Researcher: A leucine on one of the target's helices lies among aromatic side chains from the binder's CDR3. The target is a DUF3081 domain-containing protein from Alteromonadales, and the binder is a nanobody.

Target: MKNQLDVSGLLAAFNKISQYGQRTESGYKLDGIEASSDFDGYTVYLSDGVSQLTVFFHNKYQLDTPDNAASERLLNKLTYIQTHEY

Starting nanobody: QVQLVESGGGLVQAGGSLRLSCAASGRIFSINGMAWFRQAPGKEREFVAAVSRSGRAAYADSVKGRFTISRDNAKNTVFLQMNSLKPEDTAVYYCAAGFVFLGDIPEEYFFYWGQGTQVTVSS

Predicted structure:
Amino acid sequence: MKNQLDVSGLLAAFNKISQYGQRTESGYKLDGIEASSDFDGYTVYLSDGVSQLTVFFHNKYQLDTPDNAASERLLNKLTYIQTHEY
Amino acid sequence: QVQLVESGGGLVQAGGSLRLSCAASGRIFSINGMAWFRQAPGKEREFVAAVSRSGRAAYADSVKGRFTISRDNAKNTVFLQMNSLKPEDTAVYYCAAGFVFLGDIPEEYFFYWGQGTQVTVSS
């Protein structure tokens, strides 16, 4: 199943969570999505607690999810965050 | 709200030097890599230099050996030291914040942009 967002959109969502979200032990959290990364951003993680999207450099990503409904919920939330004005 | 502010542009003779500065708000600076892009009249905006959060730098071939990018984390400021300037370096220089990957540094990975500062190199 293909992601609705491209890598650029996923990075935009990550940036909004990191800028406007609340600091957590591993990163930042906004609107139910936790964002974290390694130090230089080679690997970026986005999770709603049920599913996890991992973004690698070279325009690659991997979605770890229990089913299609869970994946859709995560992707829809990321699209919302990407486009929402905070 | 724009939270990147460039300064240090101006007119300089060929062979001269300028140092550009870009002040960023604290969270933008701390969560992002920083870069300089430039746009000459009638041309597309092009990558100049980038520095990651850890200080890893990358340069366009046209500026290697002449330009140095650095970041001062205590001041939330990124600098571009431009030496041996040439007329072809004339452009508006933009500071940007975003992702600095190894190799390719496309401008669509930069989500915060300053207003730009003019650099003019006379012959």

How should I read the site?

Modeller: That is the target's Leu11, on a helical face with Phe14, Asn15 and Gln19. Target loops carry Asp40, Tyr42 and Phe57. Nanobody numbering is sequential, not an antibody scheme. All structures and effects here come from computation, not experiment.

Researcher: What does I28L do in CDR1?

Modeller: Predicted binding is essentially unchanged, so the starting design remains the template, the best so far. Either side chain only grazes the target's Gln19, and a new contact between the binder's Val2 and Gln19 brings no evident benefit.

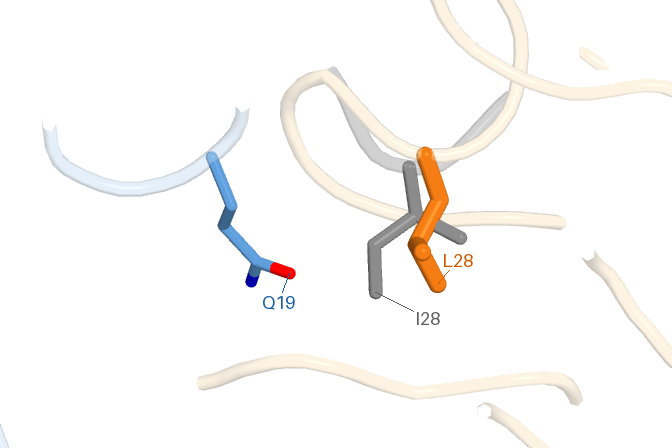
I28L near Gln19, with the old side chain in gray, the new one in orange and target residues in blue. Each close-up shows one of several predicted models, with close polar atoms joined by dashes; some don't hold up in repeat predictions, and the text doesn't count them.

Researcher: And S54G/Y112Q?

Modeller: Computed binding goes up, and this mutant becomes the template. In CDR2, Gly54 gives up serine's contact with the target's Phe39 but hydrogen-bonds to Asp40 through its backbone. In CDR3, Gln112 bonds to the target's Asn15, where tyrosine engaged Gln19. Two amides make natural partners, though neither mutation can be credited alone.

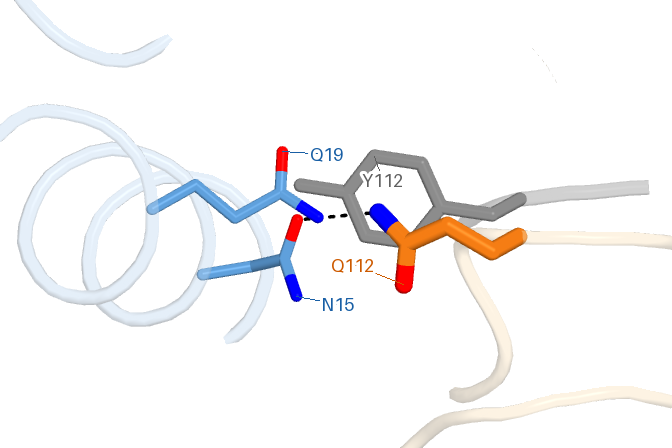
Y112Q with the target's Asn15 and Gln19.

Researcher: What about N32Y/S52K?

Modeller: It gives a predicted loss and is dropped. Both original residues hardly reach the target, whereas Tyr32 hydrogen-bonds to its Asn15 and Ser18, and Lys52 lies against its Tyr42. These added contacts don't explain the loss.

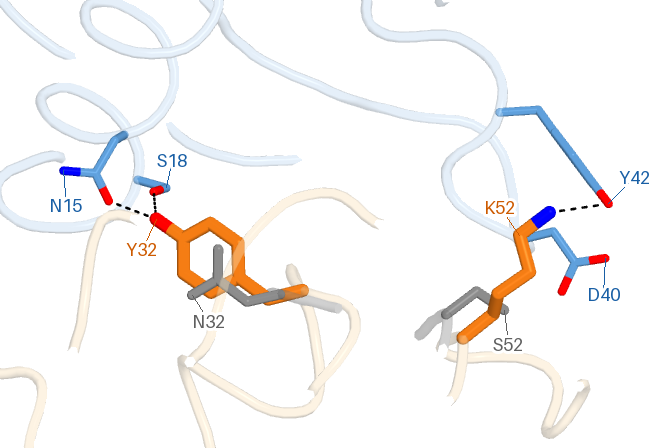
N32Y/S52K with the target's Asn15, Ser18, Asp40 and Tyr42.

Researcher: How does F29G/S52T/F111Y compare?

Modeller: Predicted affinity rises, and all three mutations enter the template. Tyr111 keeps phenylalanine's contacts with the target's Leu11, Ala12 and Asn15, and adds hydrogen bonds to the backbone of Ser8 and Ala12. Thr52 bonds to the target's Asp40, as do the binder's Arg53, through its backbone, and Arg56, through a salt bridge. Gly29 merely brushes the target's Tyr28, and the binder's Ile31 loses its contacts. The added polar bonds plausibly outweigh that.

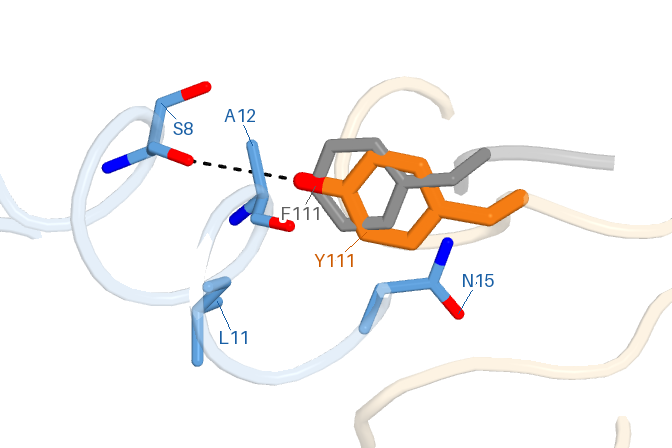
F111Y with the target's Ser8, Leu11, Ala12 and Asn15.

Researcher: What happens with S30E/T52K?

Modeller: Computed binding goes down sharply, so the template stays. Ser30 rested on the target's Ser18 and Tyr28; glutamate keeps Tyr28, reaches Phe14 and Ser37, and forms a salt bridge with Arg23. But Lys52 trades threonine's bond to Asp40 for contact with Tyr42, and the binder's Arg53, Gly54 and Arg56 also lose links to Asp40. Both mutants with Lys52 fare poorly, suggesting that a long side chain unsettles CDR2.

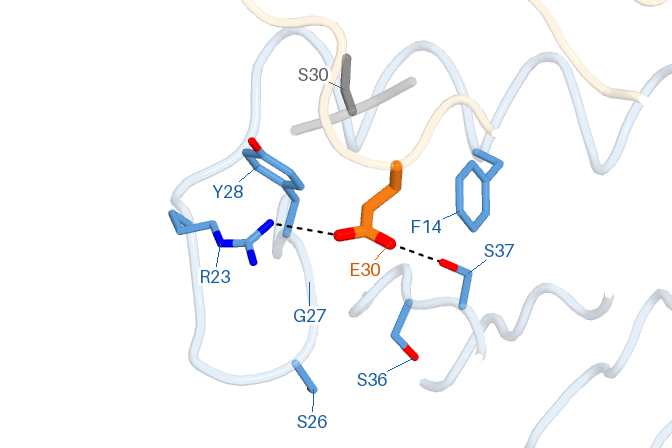
S30E with the target's Phe14, Arg23, Tyr28 and Ser37.

Researcher: And P106R/Q112Y in CDR3?

Modeller: Predicted binding is reduced, and neither is kept. Arg106 reaches the target's Asn59 where proline had no stable contact, and Tyr112 engages Asn15 and Gln19 more fully than glutamine does in this template. Yet the binder's Arg53 loses bonds to Asp38 and Asp40, and its Phe101 leaves Val55. Local gains may cost fit elsewhere.

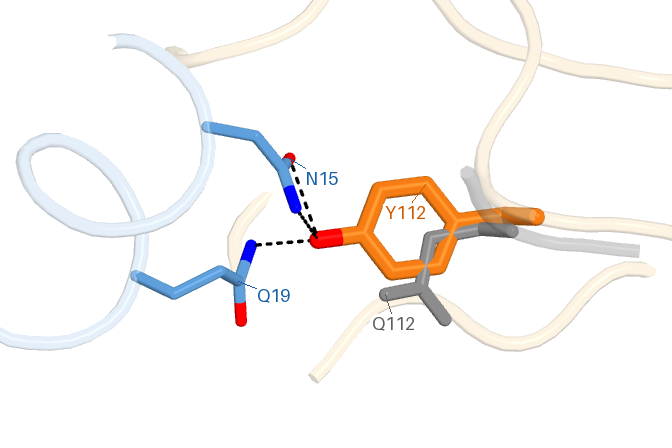
Q112Y with the target's Asn15 and Gln19.

Researcher: What about L102I/Y109L?

Modeller: A large predicted loss leaves the template in place. Leu102 lay against the target's Tyr42 and bonded to it through the backbone, while Tyr109 covered Val7, Ser8 and Leu11. The mutant has no reliable placement, so its contacts are unknown. Leucine may cover that helix less well than a broad ring.

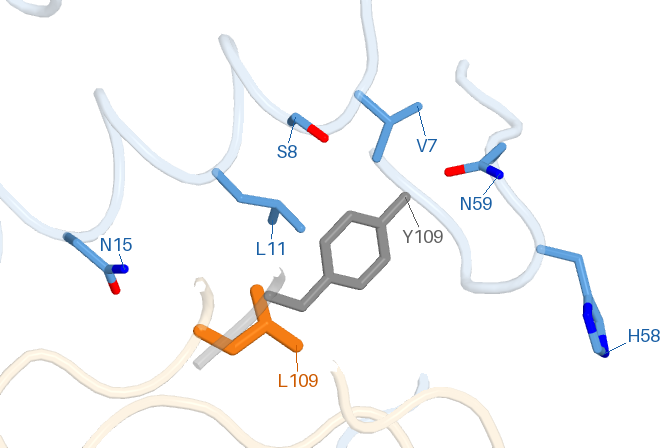
Y109L with the target's Val7, Ser8, Leu11 and Asn59.

Researcher: And G55P/Y109F?

Modeller: Predicted affinity falls steeply, and the mutant is discarded. Again no dependable complex emerges. Gly55 only skims the target's Asp40, but proline could strain the CDR2 backbone. Phe109 keeps the ring that covered the helix while losing the hydroxyl. Either could be responsible.

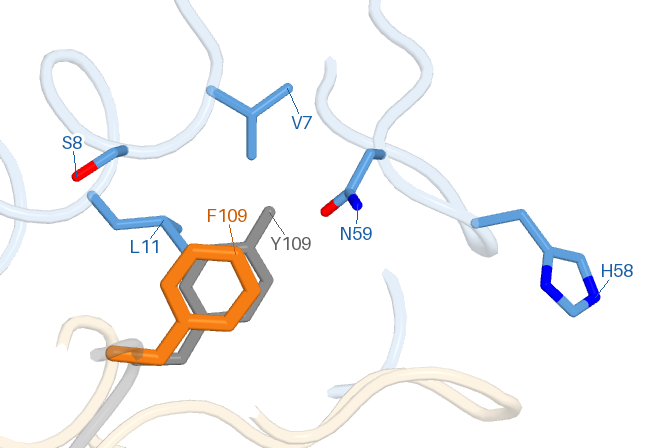
Y109F with the target's Val7, Ser8, Leu11 and Asn59.

Researcher: What does G103D do in CDR3?

Modeller: Computed binding goes down, so glycine stays. Aspartate touches and hydrogen-bonds to the target's His58, where glycine had no lasting contact. Meanwhile the target's Tyr42 loses its bond to the binder's Leu102 backbone and gains one to Arg56. The loop may need glycine's flexibility.

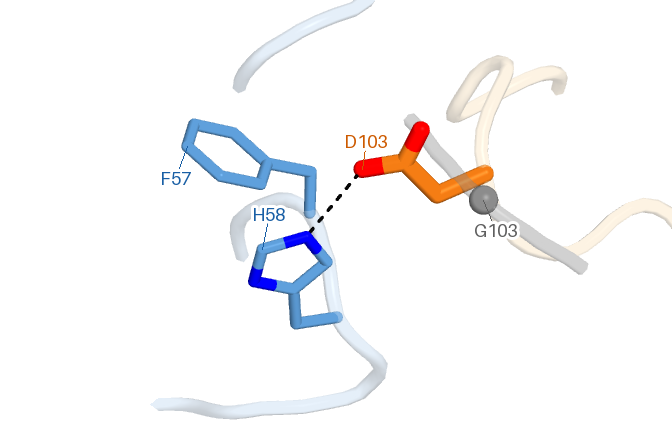
G103D with the target's Phe57 and His58.

Researcher: And Y111N?

Modeller: Predicted binding is greatly reduced, with no trustworthy pose, and tyrosine is retained. Asparagine can hydrogen-bond, but it is probably too small and polar to cover the target's Leu11, Ala12 and Asn15 while reaching the helix backbone. This lone mutation ties the loss directly to position 111.

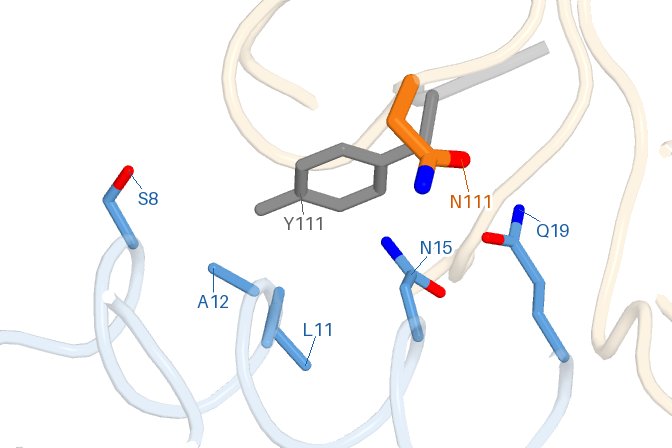
Y111N with the target's Ser8, Leu11, Ala12 and Asn15.

Researcher: How does S30Q/Y109R/Y111I fare?

Modeller: It brings a heavy predicted loss and is set aside. Its binding geometry is unresolved. Both tyrosines over the target's Leu11 are gone, one replaced by a charged side chain, which probably suits that nonpolar patch poorly. The effect of lengthening Ser30, beside the target's Ser18 and Tyr28, can't be separated.

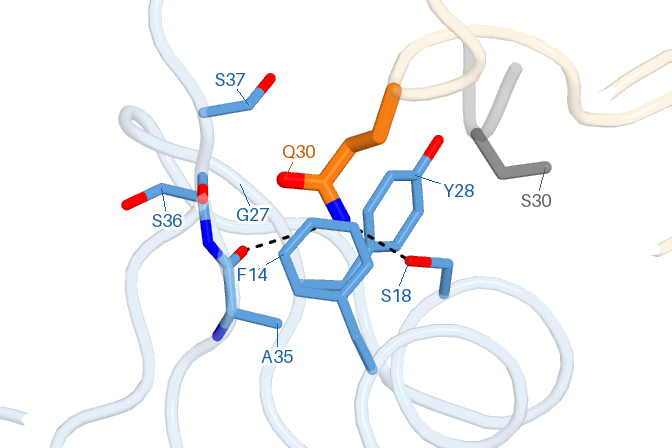
S30Q with the target's Phe14, Ser18, Tyr28 and Ser37.

Researcher: What about R27Y in CDR1?

Modeller: Predicted affinity falls a long way, so arginine stays. Arg27 hydrogen-bonds to the backbone of the target's Gln19 and Gly21, around the helix end, where exposed carbonyls suit a positive donor. Tyrosine engages only the target's Tyr28. CDR2 also loses bonds to Asp40, suggesting that Arg27 helps position the whole nanobody.

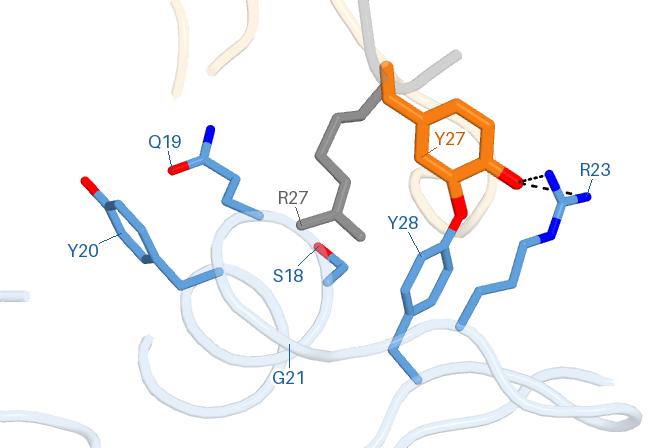
R27Y with the target's Gln19, Gly21 and Tyr28.

Researcher: And N32I/L102F?

Modeller: Predicted binding is improved, making this the template. Asn32, which by now bonds to the target's Ser37 and Gly41 backbone, gives way to an isoleucine nestled against Phe14 and Gly41. Phe102 meets the target's Phe57, where leucine met Tyr42. The binder's Arg56 settles on Tyr42 and loses its Asp40 salt bridge. Covering both target phenylalanines seems worth the lost polar bonds, though each mutation's share is unknown.

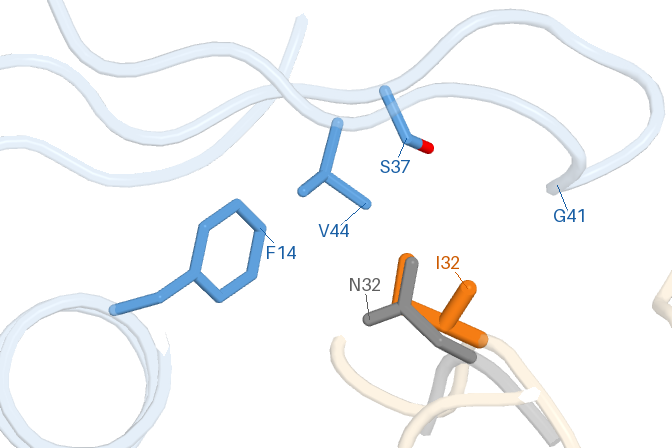
N32I with the target's Phe14, Ser37, Gly41 and Val44.

Researcher: What does F99Y do in CDR3?

Modeller: Computed binding goes down markedly, and phenylalanine is kept. Phe99 fits against the target's Leu11, Phe14 and Val44; tyrosine exchanges Val44 for Asn15. The binder's Phe101 also leaves Val55, and its Gln112 loses a bond to Asn15. This hydrophobic pocket apparently has no place for a hydroxyl.

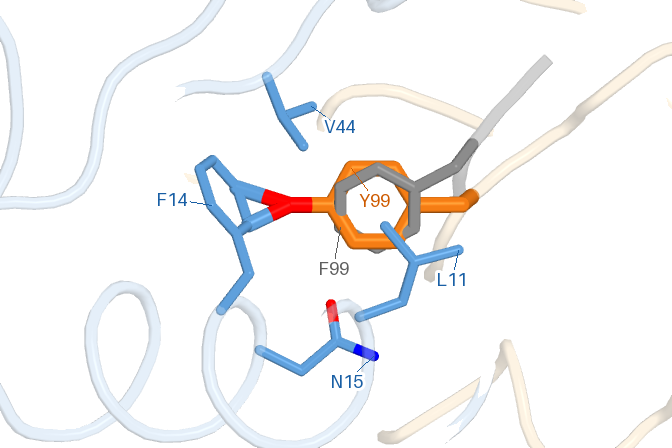
F99Y with the target's Leu11, Phe14, Asn15 and Val44.

Researcher: And T52V/R53N/F99T?

Modeller: The predicted loss is severe, and none is adopted. No credible pose remains. Thr52 now scarcely meets the target, but Arg53 bonds to its Ser37 and Asp40, and Phe99 fills the pocket. Shortening those two could weaken separate anchors, with small, polar threonine an unlikely substitute for the ring.

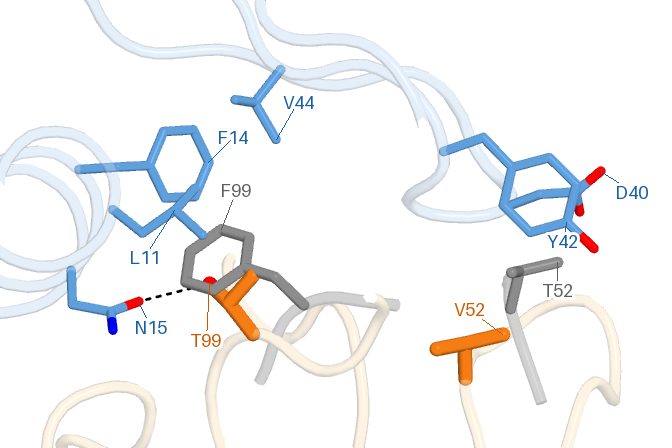
F99T and T52V with the target's Leu11, Phe14, Asp40, Tyr42 and Val44.

Researcher: What about G29F/T52W/G103V?

Modeller: Predicted affinity falls, so the template stands. All three original residues contact the target only lightly. Phe29 reaches its Arg23 and Trp52 its Tyr42, while Val103 finds no steady partner. The binder's Ser30 loses a backbone bond to Tyr28, and its Tyr109 leaves Val7. Added bulk may displace useful neighbours.

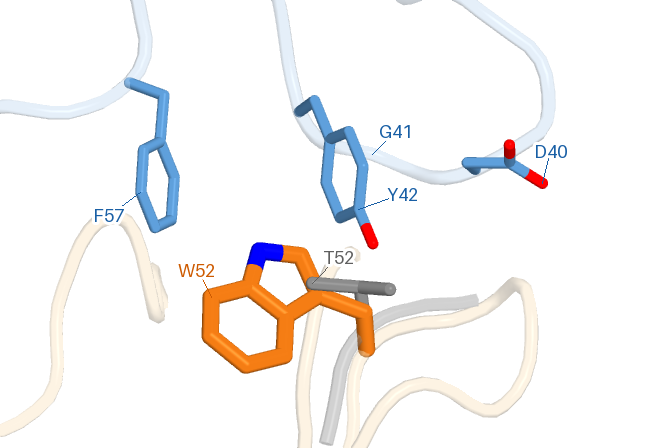
T52W with the target's Asp40, Gly41, Tyr42 and Phe57.

Researcher: How about R56E/D104Y/Y111G?

Modeller: Computed binding goes down drastically, and the mutant is rejected, with no well-defined complex. Arg56 lay on the target's Tyr42, and Asp104 on its His58. Glu56 might repel nearby Asp40, but stripping away the Tyr111 ring could be enough, given Y111N.

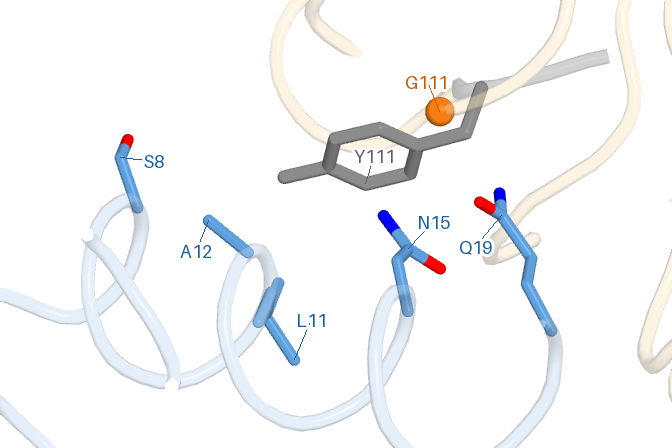
Y111G with the target's Ser8, Leu11, Ala12 and Asn15.

Researcher: And R27N/G54R?

Modeller: This is a predicted loss, so neither carries forward. Arg54 gains a salt bridge to the target's Asp40 and contact with Phe39, where glycine bonded only through its backbone. Asn27 bonds to the target's Ser18 backbone and Tyr28 but loses Gln19 and Gly21. As with R27Y, losing arginine's hold on the helix end is a likely cause.

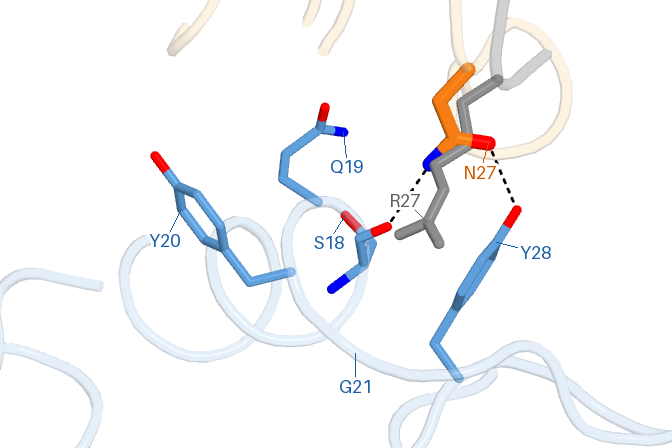
R27N with the target's Ser18, Gln19, Gly21 and Tyr28.

Researcher: What does I28T do in CDR1?

Modeller: It yields a predicted gain and joins the template. Neither side chain makes lasting contact with the target. The binder's Phe102 gains a backbone bond with Phe56, while its Ser30 loses one to Tyr28. The effect looks indirect, and the contacts don't establish why.

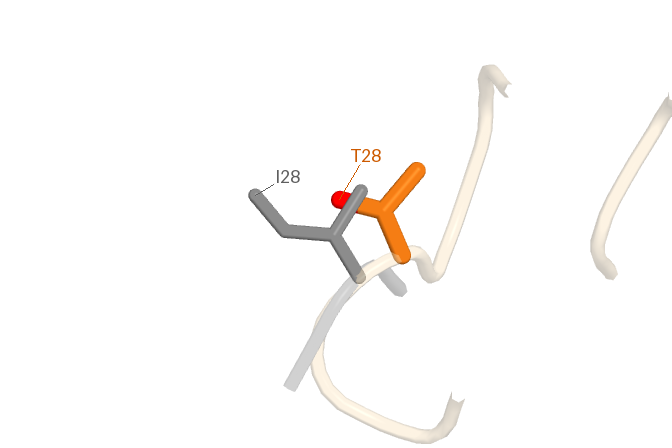
I28T, with no target residue close enough to draw.

Researcher: Which design is best overall?

Modeller: That last mutant, which carries I28T/F29G/N32I/S52T/S54G/L102F/F111Y/Y112Q. Its predicted binding is far better than the start's, with moderate confidence in the modelled interface.

Final nanobody: QVQLVESGGGLVQAGGSLRLSCAASGRTGSIIGMAWFRQAPGKEREFVAAVTRGGRAAYADSVKGRFTISRDNAKNTVFLQMNSLKPEDTAVYYCAAGFVFFGDIPEEYFYQWGQGTQVTVSS

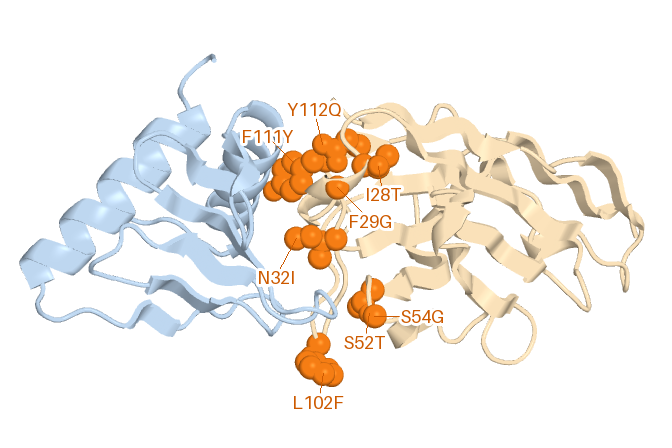
The final complex, with the target pale blue, the binder pale orange and side chains that differ from the start as orange spheres.

Researcher: So what does this target want from a binder?

Modeller: The predictions favor aromatic cover around the target's Leu11. The binder's Phe99 and Phe101 supply nonpolar rings toward Val44, while Tyr109 and Tyr111 combine rings with hydrogen bonding. Arg27 offers a long, positive donor at the helix end. Single mutations support Arg27, Phe99 and Tyr111 most directly.

From combined mutations, the predictions also favor the binder's Ile32 and Phe102 against the target's Phe14 and Phe57, Gln112 beside Asn15, and small residues at 52 and 54, with Arg53 and Gly54 bonding to the Asp40 backbone. They disfavor a hydroxyl at 99, loss of the ring at 111, replacement of Arg27 or Gly103, and bulk at 52. A new salt bridge or hydrogen bond is no guarantee of a predicted gain when established contacts give way.